Substitutions in an antibody Fv modelled against flagellar FliJ

The target is FliJ from Aneurinibacillus, a protein of the bacterial flagellar export apparatus. The site is a helical stretch near its N-terminus, and the binder is an antibody Fv with a heavy chain (HC) and a light chain (LC). Every structure and binding effect described here is computed, not measured.

Target sequence: MSFVYSFQKILDMKEKEKEQAEINYSKSIQVLHREQQRLAHLEQNKQNMEQRLLQRKKNVSLAELKTNYEYIDHLQRLIVQAGESKERAEKDVEAKQFILSERAMDQKIWEKLKENSFEKYMKRVRQIEQKELDEIAVVRYYRQRVNPR

Starting design: VH: DVQLQESGPSLVKPSQTLSLTCSVTGDSVTSDEWSWIRKFPGNRLEYMGYVSSDGSAYYNPSLKSRISITRDTSKNQYYLDLNSVTTEDTATYYCANQDLEYWGQGTLVTVSA VL: DIVLTQSPATLSVTPGNSVSLSCRASQSVITNLHWYQQKSHESPRLLIKYAYSLESGIPSRFRGRGRGTRFRLSINSVETEDFGMYFCQQGLVPPVTFGGGTKLEIK

Predicted starting complex, target first:
Amino acid sequence: MSFVYSFQKILDMKEKEKEQAEINYSKSIQVLHREQQRLAHLEQNKQNMEQRLLQRKKNVSLAELKTNYEYIDHLQRLIVQAGESKERAEKDVEAKQFILSERAMDQKIWEKLKENSFEKYMKRVRQIEQKELDEIAVVRYYRQRVNPR
Amino acid sequence: DVQLQESGPSLVKPSQTLSLTCSVTGDSVTSDEWSWIRKFPGNRLEYMGYVSSDGSAYYNPSLKSRISITRDTSKNQYYLDLNSVTTEDTATYYCANQDLEYWGQGTLVTVSA
Amino acid sequence: DIVLTQSPATLSVTPGNSVSLSCRASQSVITNLHWYQQKSHESPRLLIKYAYSLESGIPSRFRGRGRGTRFRLSINSVETEDFGMYFCQQGLVPPVTFGGGTKLEIK
């Protein structure tokens, strides 16, 4: 006995669309983690340099102080840029998450429609079986009345 | 076609620095991010770290005090330095791109007195 | 670090039969789980990217499934060229980690 679902092509398409959305979401999360790592690295470098400057303030020439300040200012500009990149990655994650949510809902709807069709098929199969059993019982009843042996 | 080739010594003494070179052909070392991976006897793989397109390096925390990954854009090469090696650093070392699609052939490095 | 646990450690199979290899992650990697084959004296070869995507040039008898923390690699009708080591790898959360591997060998 086989159940053949007439809209199987559409269900298969929805499954593939969900799979692609999952991949895109996974990639967006990976990008976000890399941007977070980059930003954290830059912030640690700036903090380290600021600590070195505080420790050496007594014995630092004006030229050395200027060079250290310029480097810290450069790191701060890089941190701002990295923060902007992280924000863009966060928004991309949100966009991909929304798309994935839509595709997952679509796939669940089509999956449920197939389940409903299967239940209707099984109900019809049971009805056919019951009708056949009732017909057998009627034949036996009349045989007993006509030919009591 | 991207090709990667590891080179360096096959034998290193304990406490020394293990230094390897990966030569990249078919792509610029600045256009991707480049990784080092090692495989221990017993088939355990360990991701060691990578150097990014801007030259910054990121390391597995298990190695961070001993590892350095650098690059030379003029030679189209990147490098692994692993300090203070022990016999437990004996492994086959691979270079690969960031997505681990292209791998070098691997070079066995034995750490032995 | 995300731990990837592969099972079984060794799988003996007669060519022509089908097998399934398992990879479990200690936390969700969504679909950022990749499969590699490594034969003796060769470098790892990428088979499947992002749990499902078969790499160009890889035979269609290889199939990946799974998401979240549980993943499987299936090989339908194993051929003699398929014997070797198989590794899973996650790329979602730094650092990149690999499973301990499954050795596929002739029965």

Numbering runs sequentially along each chain. Binder residues are labelled HC or LC, and unlabelled residues belong to the target.

The site extends roughly from Glu19 to His41, with hydrophobic patches at Ile23, Tyr25 and Ile29 among polar and charged side chains. In the starting model, the LC loops cover Glu19 to His33, and framework residue LC Arg67 forms a salt bridge with Glu22. Further along, HC Glu33 pairs with Arg34 and HC Asp54 with Arg38. Each variant is built on the best design so far and compared with it.

Variant 1. Isoleucine in place of LC Gly91 and proline in place of LC Leu92 greatly reduce predicted affinity. Both original CDR-L3 residues make backbone hydrogen bonds, LC Gly91 to Gln30 and LC Leu92 to His33, and the leucine also lies against Ile29. The variant cannot be placed reliably on the target. Proline restricts the backbone and lacks an amide hydrogen, so it may disturb the loop, although the isoleucine could contribute too.

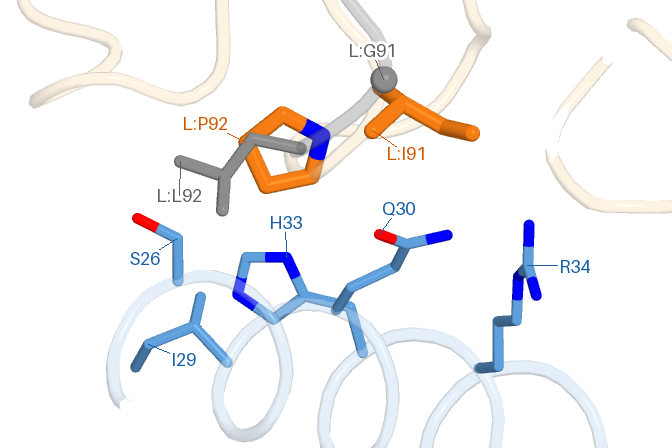
Proline in place of LC Leu92 and isoleucine in place of LC Gly91 near Ile29, Gln30 and His33, with old side chains gray, new ones orange and target residues blue. In every panel, a dashed line is a polar contact in that particular model; the text follows the consensus of the predictions, so the two can differ.

Variant 2. Carrying histidine in place of HC Tyr58 and phenylalanine in place of LC Ile30, the modelled complex appears less stable. HC Tyr58 in CDR-H2 rests against Gln37, Arg38 and His41, while LC Ile30 in CDR-L1 touches Tyr25. No dependable pose emerges, so it is unclear whether the smaller HC ring or the bulkier LC side chain is responsible.

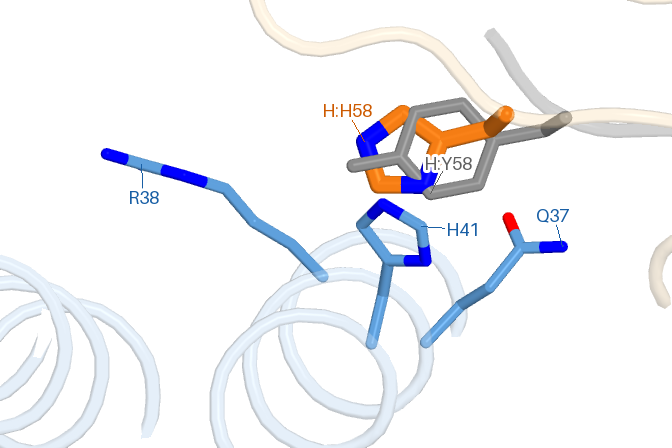
Histidine in place of HC Tyr58, shown with Gln37, Arg38 and His41.

Variant 3. With asparagine in place of LC Tyr52 and tyrosine in place of LC Leu92, the predicted interaction is much weaker. LC Tyr52 in CDR-L2 covers Glu19 and Ile23 and hydrogen-bonds to Glu22. Asparagine is probably too short to do the same, and a rigid ring may fit Ile29 less well than leucine. Both are inferences, since the variant's position is uncertain.

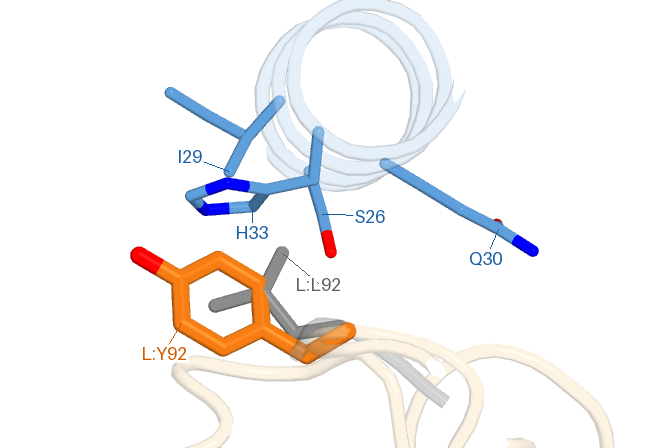
Tyrosine in place of LC Leu92, shown with Ser26, Ile29, Gln30 and His33.

Variant 4. Glutamine in place of HC Glu33 and arginine in place of LC Asn32 sharply lower predicted affinity. The first removes the charge that pairs CDR-H1 with Arg34. The second exchanges a hydrogen-bond partner of Gln30 for a long cation near Lys27. Either could be costly, and there is no trustworthy pose to help separate them.

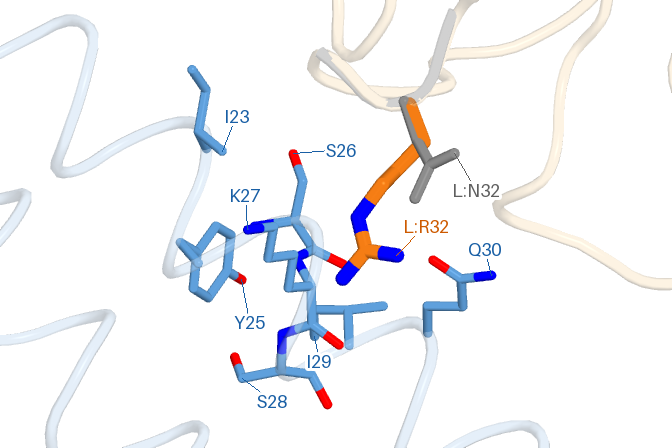
Arginine in place of LC Asn32, laid onto the earlier design's pose near Ser26, Lys27 and Gln30.

Variant 5. Carrying glutamate in place of HC Tyr50 and leucine in place of HC Tyr58, the modelled complex appears about as stable as the best design so far. HC Tyr50 in CDR-H2 only grazes Arg34 and Gln37, whereas glutamate forms a salt bridge with Arg34. HC Ser56 also gains a hydrogen bond to Arg38. The leucine retains Gln37 and Arg38 but misses His41, and LC Tyr50 loses its hydrogen bond to Gln30. Gains and losses seem to cancel, and the starting design stays.

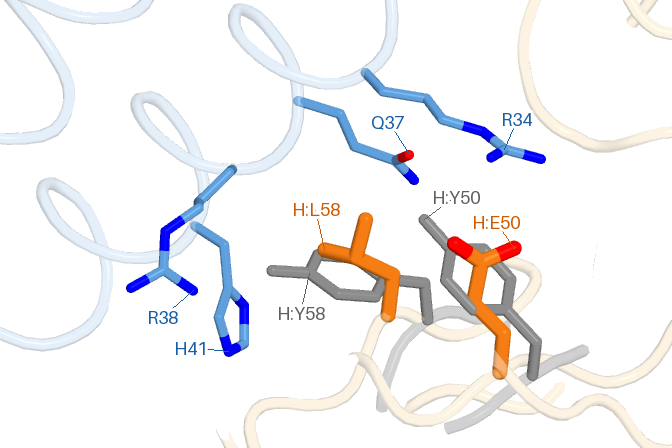
Leucine in place of HC Tyr58 and glutamate in place of HC Tyr50, shown with Arg34, Gln37, Arg38 and His41.

Variant 6. With arginine in place of HC Tyr50 and tryptophan in place of HC Tyr58, the computed interaction weakens. The arginine hydrogen-bonds to Gln37 but brings positive charge close to Arg34. Tryptophan, despite its size, contacts only Gln37, giving up Arg38 and His41. Repulsion and reduced packing plausibly outweigh the new bond.

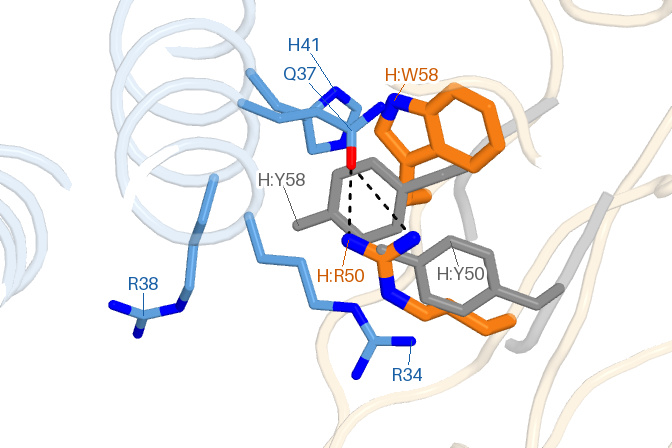
Tryptophan in place of HC Tyr58 and arginine in place of HC Tyr50, shown with Arg34, Gln37, Arg38 and His41.

Variant 7. Leucine in place of LC Ile30 and leucine in place of LC Pro94 enhance predicted affinity. LC Leu30 reaches Ser26 and Ile29 as well as Tyr25, suggesting that branching further from the backbone suits this patch. In CDR-L3, the proline's contact with His33 gives way to a leucine contact with Gln37. LC Leu92 adds packing against Gln30, while HC Tyr58 loses His41. Both substitutions carry forward, with their separate contributions unknown.

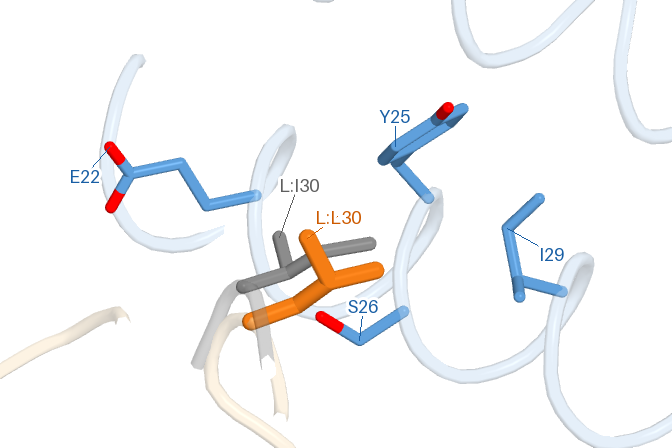
Leucine in place of LC Ile30, shown with Tyr25, Ser26 and Ile29.

Variant 8. Carrying asparagine in place of LC Leu30 and histidine in place of LC Leu92, the modelled complex appears far less stable. Both leucines touch Ile29, one also meeting Tyr25 and Ser26 and the other Gln30. The variant finds no convincing pose, perhaps because polar side chains make poor partners for this hydrophobic patch.

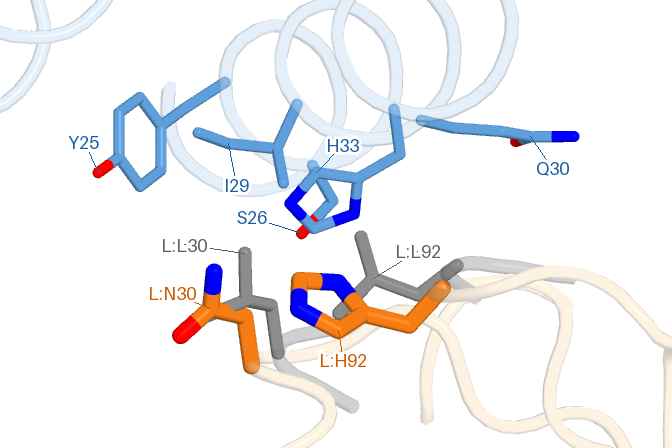
Histidine in place of LC Leu92 and asparagine in place of LC Leu30, shown with Tyr25, Ile29, Gln30 and His33.

Variant 9. With isoleucine in place of LC Thr31 and methionine in place of LC Asn32, the predicted interaction strengthens. The threonine's hydrogen bonds to Ser26 and the Glu22 backbone are replaced by isoleucine packing against Glu22 and Ile23. Methionine lies along Ser26 and Gln30, where asparagine hydrogen-bonded to Gln30. Burying more surface may be worth more here than polar bonds that compete with water.

Nearby, LC Val93 meets His33, and LC Leu92 loses its backbone bond to that residue. LC Leu94 now touches Arg34 and trades its packing on Gln37 for a backbone hydrogen bond, while HC Tyr58 loses Gln37. This becomes the best design so far.

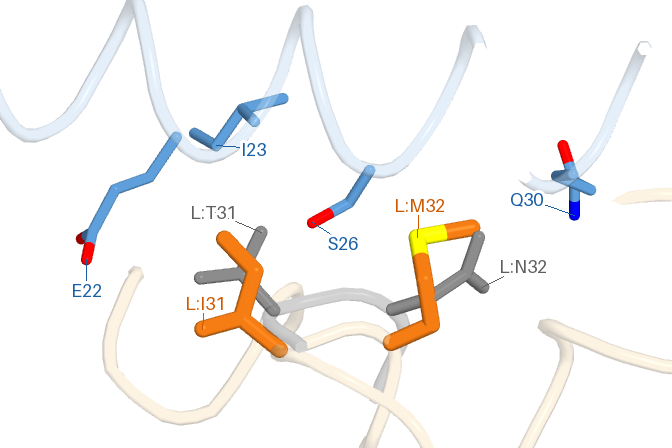
Isoleucine in place of LC Thr31 and methionine in place of LC Asn32, shown with Glu22, Ile23, Ser26 and Gln30.

Variant 10. Lysine in place of LC Leu30 and proline in place of LC Ile31 greatly reduce predicted affinity. Leucine sits against Ser26 and Ile29, but lysine merely brushes Tyr25 and Ser26. Proline keeps Glu22 and exchanges Ile23 for Ser26. LC Met32 also loses Gln30, and LC Leu92 loses His33. CDR-L1 thus leaves both target isoleucines, a likely reason for the drop.

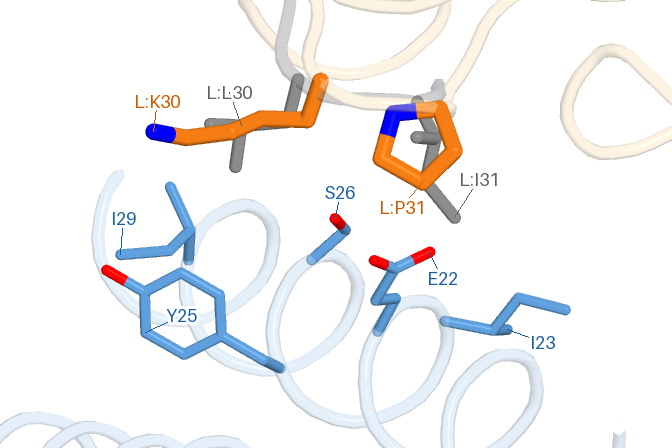
Proline in place of LC Ile31 and lysine in place of LC Leu30, shown with Glu22, Ile23, Ser26 and Ile29.

Variant 11. Carrying histidine in place of LC Met32 and asparagine in place of LC Tyr52, the modelled complex appears much less stable. Its geometry is uncertain. Histidine may not follow Ser26 and Gln30 as flexible methionine does, and asparagine may fall short of the tyrosine's partners, Glu19 and Glu22. This asparagine also features in variant 3, again alongside another substitution.

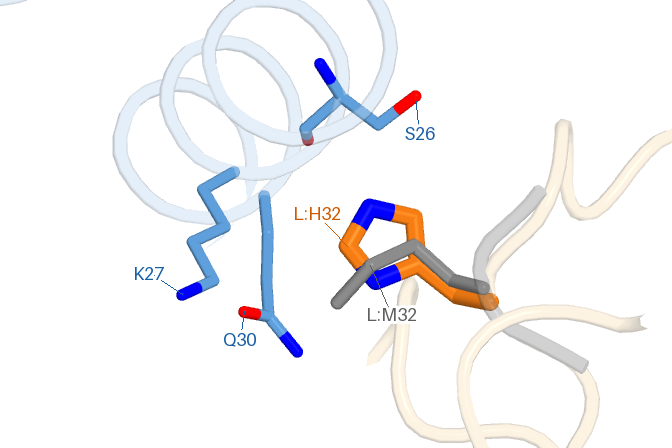
Histidine in place of LC Met32, shown with Ser26, Lys27 and Gln30.

Variant 12. With alanine in place of LC Gly91 and glutamine in place of LC Leu92, the computed interaction is far weaker. Alanine preserves the backbone bond to Gln30. Glutamine still touches Ile29 and bonds to the Ser26 backbone, but gives up the leucine's packing against Gln30 and His33. LC Met32 also loses Gln30. Even with a new hydrogen bond from LC Tyr50 to Lys27, the polar gains apparently fail to repay the lost packing.

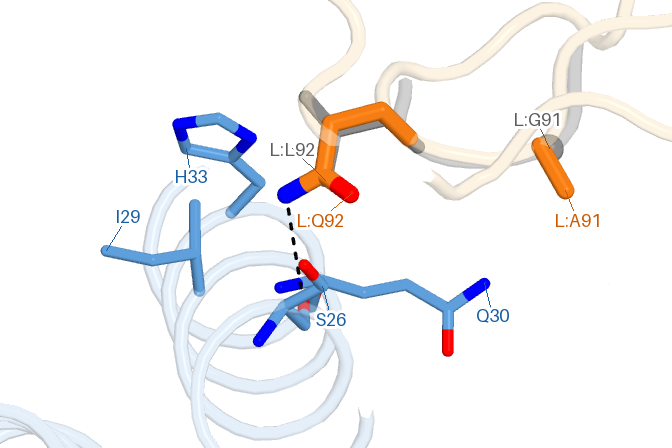
Glutamine in place of LC Leu92 and alanine in place of LC Gly91, shown with Ser26, Ile29, Gln30 and His33.

Variant 13. Phenylalanine in place of LC Leu30 and leucine in place of LC Ile31 reduce predicted affinity. The ring keeps Ile29 and exchanges Ser26 for Tyr25. LC Leu31 retains Glu22 and Ile23 and adds a backbone bond to Ser26. These contacts do not explain the decline, although variant 2 also has phenylalanine at LC position 30.

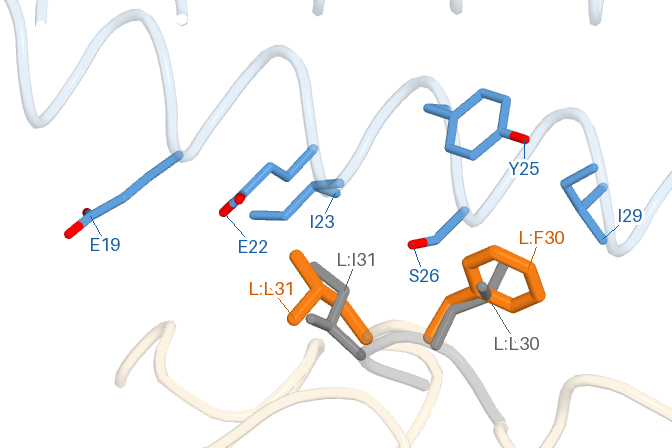
Leucine in place of LC Ile31 and phenylalanine in place of LC Leu30, shown with Glu22, Ile23, Tyr25, Ser26 and Ile29.

Variant 14. Carrying phenylalanine in place of HC Glu33 and isoleucine in place of LC Tyr50, the modelled complex appears far less stable. HC Glu33 is only marginally in contact with Arg34 at this stage, while LC Tyr50 in CDR-L2 spans Ile23 and Lys27. Without a reliable pose, the loss of that ring and the loss of negative charge near Arg34 both remain possible causes.

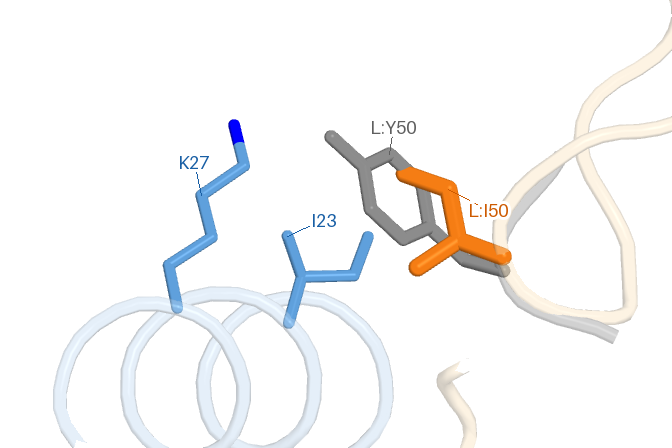
Isoleucine in place of LC Tyr50, shown with Ile23 and Lys27.

Variant 15. With serine in place of LC Ile31 and glutamate in place of LC Val93, the predicted interaction weakens. Serine makes a backbone bond to Ser26 but abandons Glu22 and Ile23. Glutamate touches His33, as valine does. LC Met32 gains Lys27, LC Leu92 swaps packing for a backbone bond at His33, and LC Leu94 does the reverse at Gln37. The lost cover over Ile23 seems the likeliest cost.

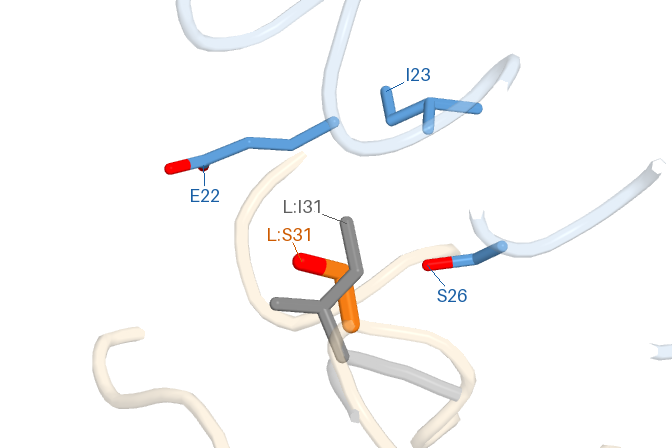
Serine in place of LC Ile31, shown with Glu22, Ile23 and Ser26.

Variant 16. Histidine in place of LC Tyr50 and isoleucine in place of LC Leu92 are roughly neutral for predicted affinity. Histidine keeps Ile23 but not Lys27, and isoleucine keeps Ile29 and Gln30 but not His33. LC Met32 loses Gln30. Retaining contact with both target isoleucines may explain the tolerance. Neither substitution carries forward.

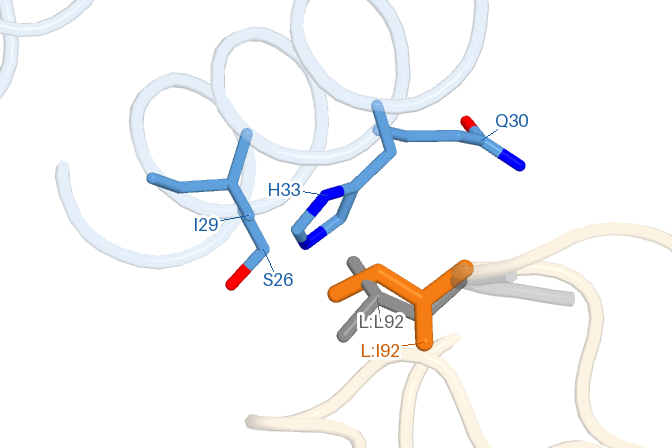
Isoleucine in place of LC Leu92, shown with Ile29, Gln30 and His33.

Variant 17. Carrying arginine in place of LC Tyr52 and tyrosine in place of LC Gly91, the modelled complex appears more stable. Arginine forms a salt bridge with Glu19, replacing the tyrosine's packing there and its hydrogen bond to Glu22. A long cation is a natural match for this acidic end of the site. LC Tyr91 keeps the backbone bond to Gln30 and adds packing against it, so this position has room for a ring. HC Tyr50 gains a hydrogen bond to Arg34 and LC Met32 reaches Lys27, while LC Leu94 loses Arg34. Both substitutions are kept, and the gain belongs to the pair.

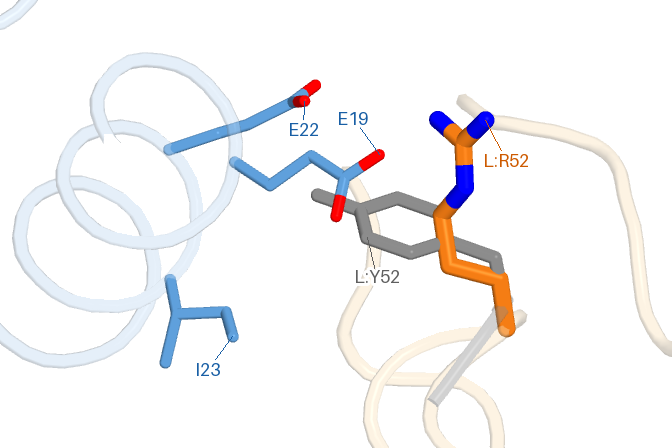
Arginine in place of LC Tyr52, shown with Glu19, Glu22 and Ile23.

Variant 17 is the best design overall, with a confidently modelled interface and much stronger predicted binding than the start. It carries LC Leu30, LC Ile31, LC Met32, LC Arg52, LC Tyr91 and LC Leu94, and its HC is unchanged.

Final design: VH: DVQLQESGPSLVKPSQTLSLTCSVTGDSVTSDEWSWIRKFPGNRLEYMGYVSSDGSAYYNPSLKSRISITRDTSKNQYYLDLNSVTTEDTATYYCANQDLEYWGQGTLVTVSA VL: DIVLTQSPATLSVTPGNSVSLSCRASQSVLIMLHWYQQKSHESPRLLIKYARSLESGIPSRFRGRGRGTRFRLSINSVETEDFGMYFCQQYLVLPVTFGGGTKLEIK

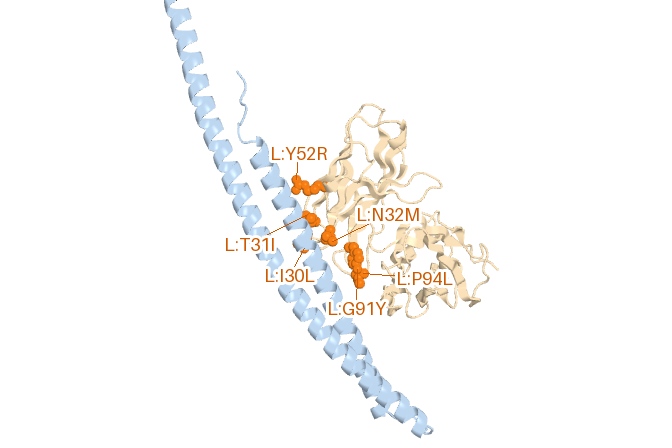
The whole final complex, with the target pale blue, the binder pale orange and side chains that differ from the start as orange spheres.

The predictions favor a largely nonpolar LC surface along the middle of the helix. LC Leu30 and LC Leu92 flank Ile29, with isoleucine tolerated at LC position 92. LC Ile31 and a ring at LC position 50 cover Ile23. Flexible LC Met32 follows Ser26, Lys27 and Gln30, and LC Tyr91 adds packing at Gln30. LC Val93 meets His33, and the LC Leu94 backbone bonds to Gln37.

At the ends of the site, the predictions favor complementary charge: LC Arg52 and LC Arg67 opposite Glu19 and Glu22, and HC Glu33 opposite Arg34, supported by a hydrogen bond from HC Tyr50.

They disfavor polar or aromatic replacements at LC positions 30 and 92, proline at LC 31 or 92, serine at LC 31, arginine or histidine at LC 32, asparagine at LC 52, and positive charge or loss of the HC 33 carboxylate beside Arg34. Because all substitutions come in pairs, each of these preferences is an inference. Across the series, the predictions generally favor keeping Ile23 and Ile29 well covered over adding hydrogen bonds at the expense of packing.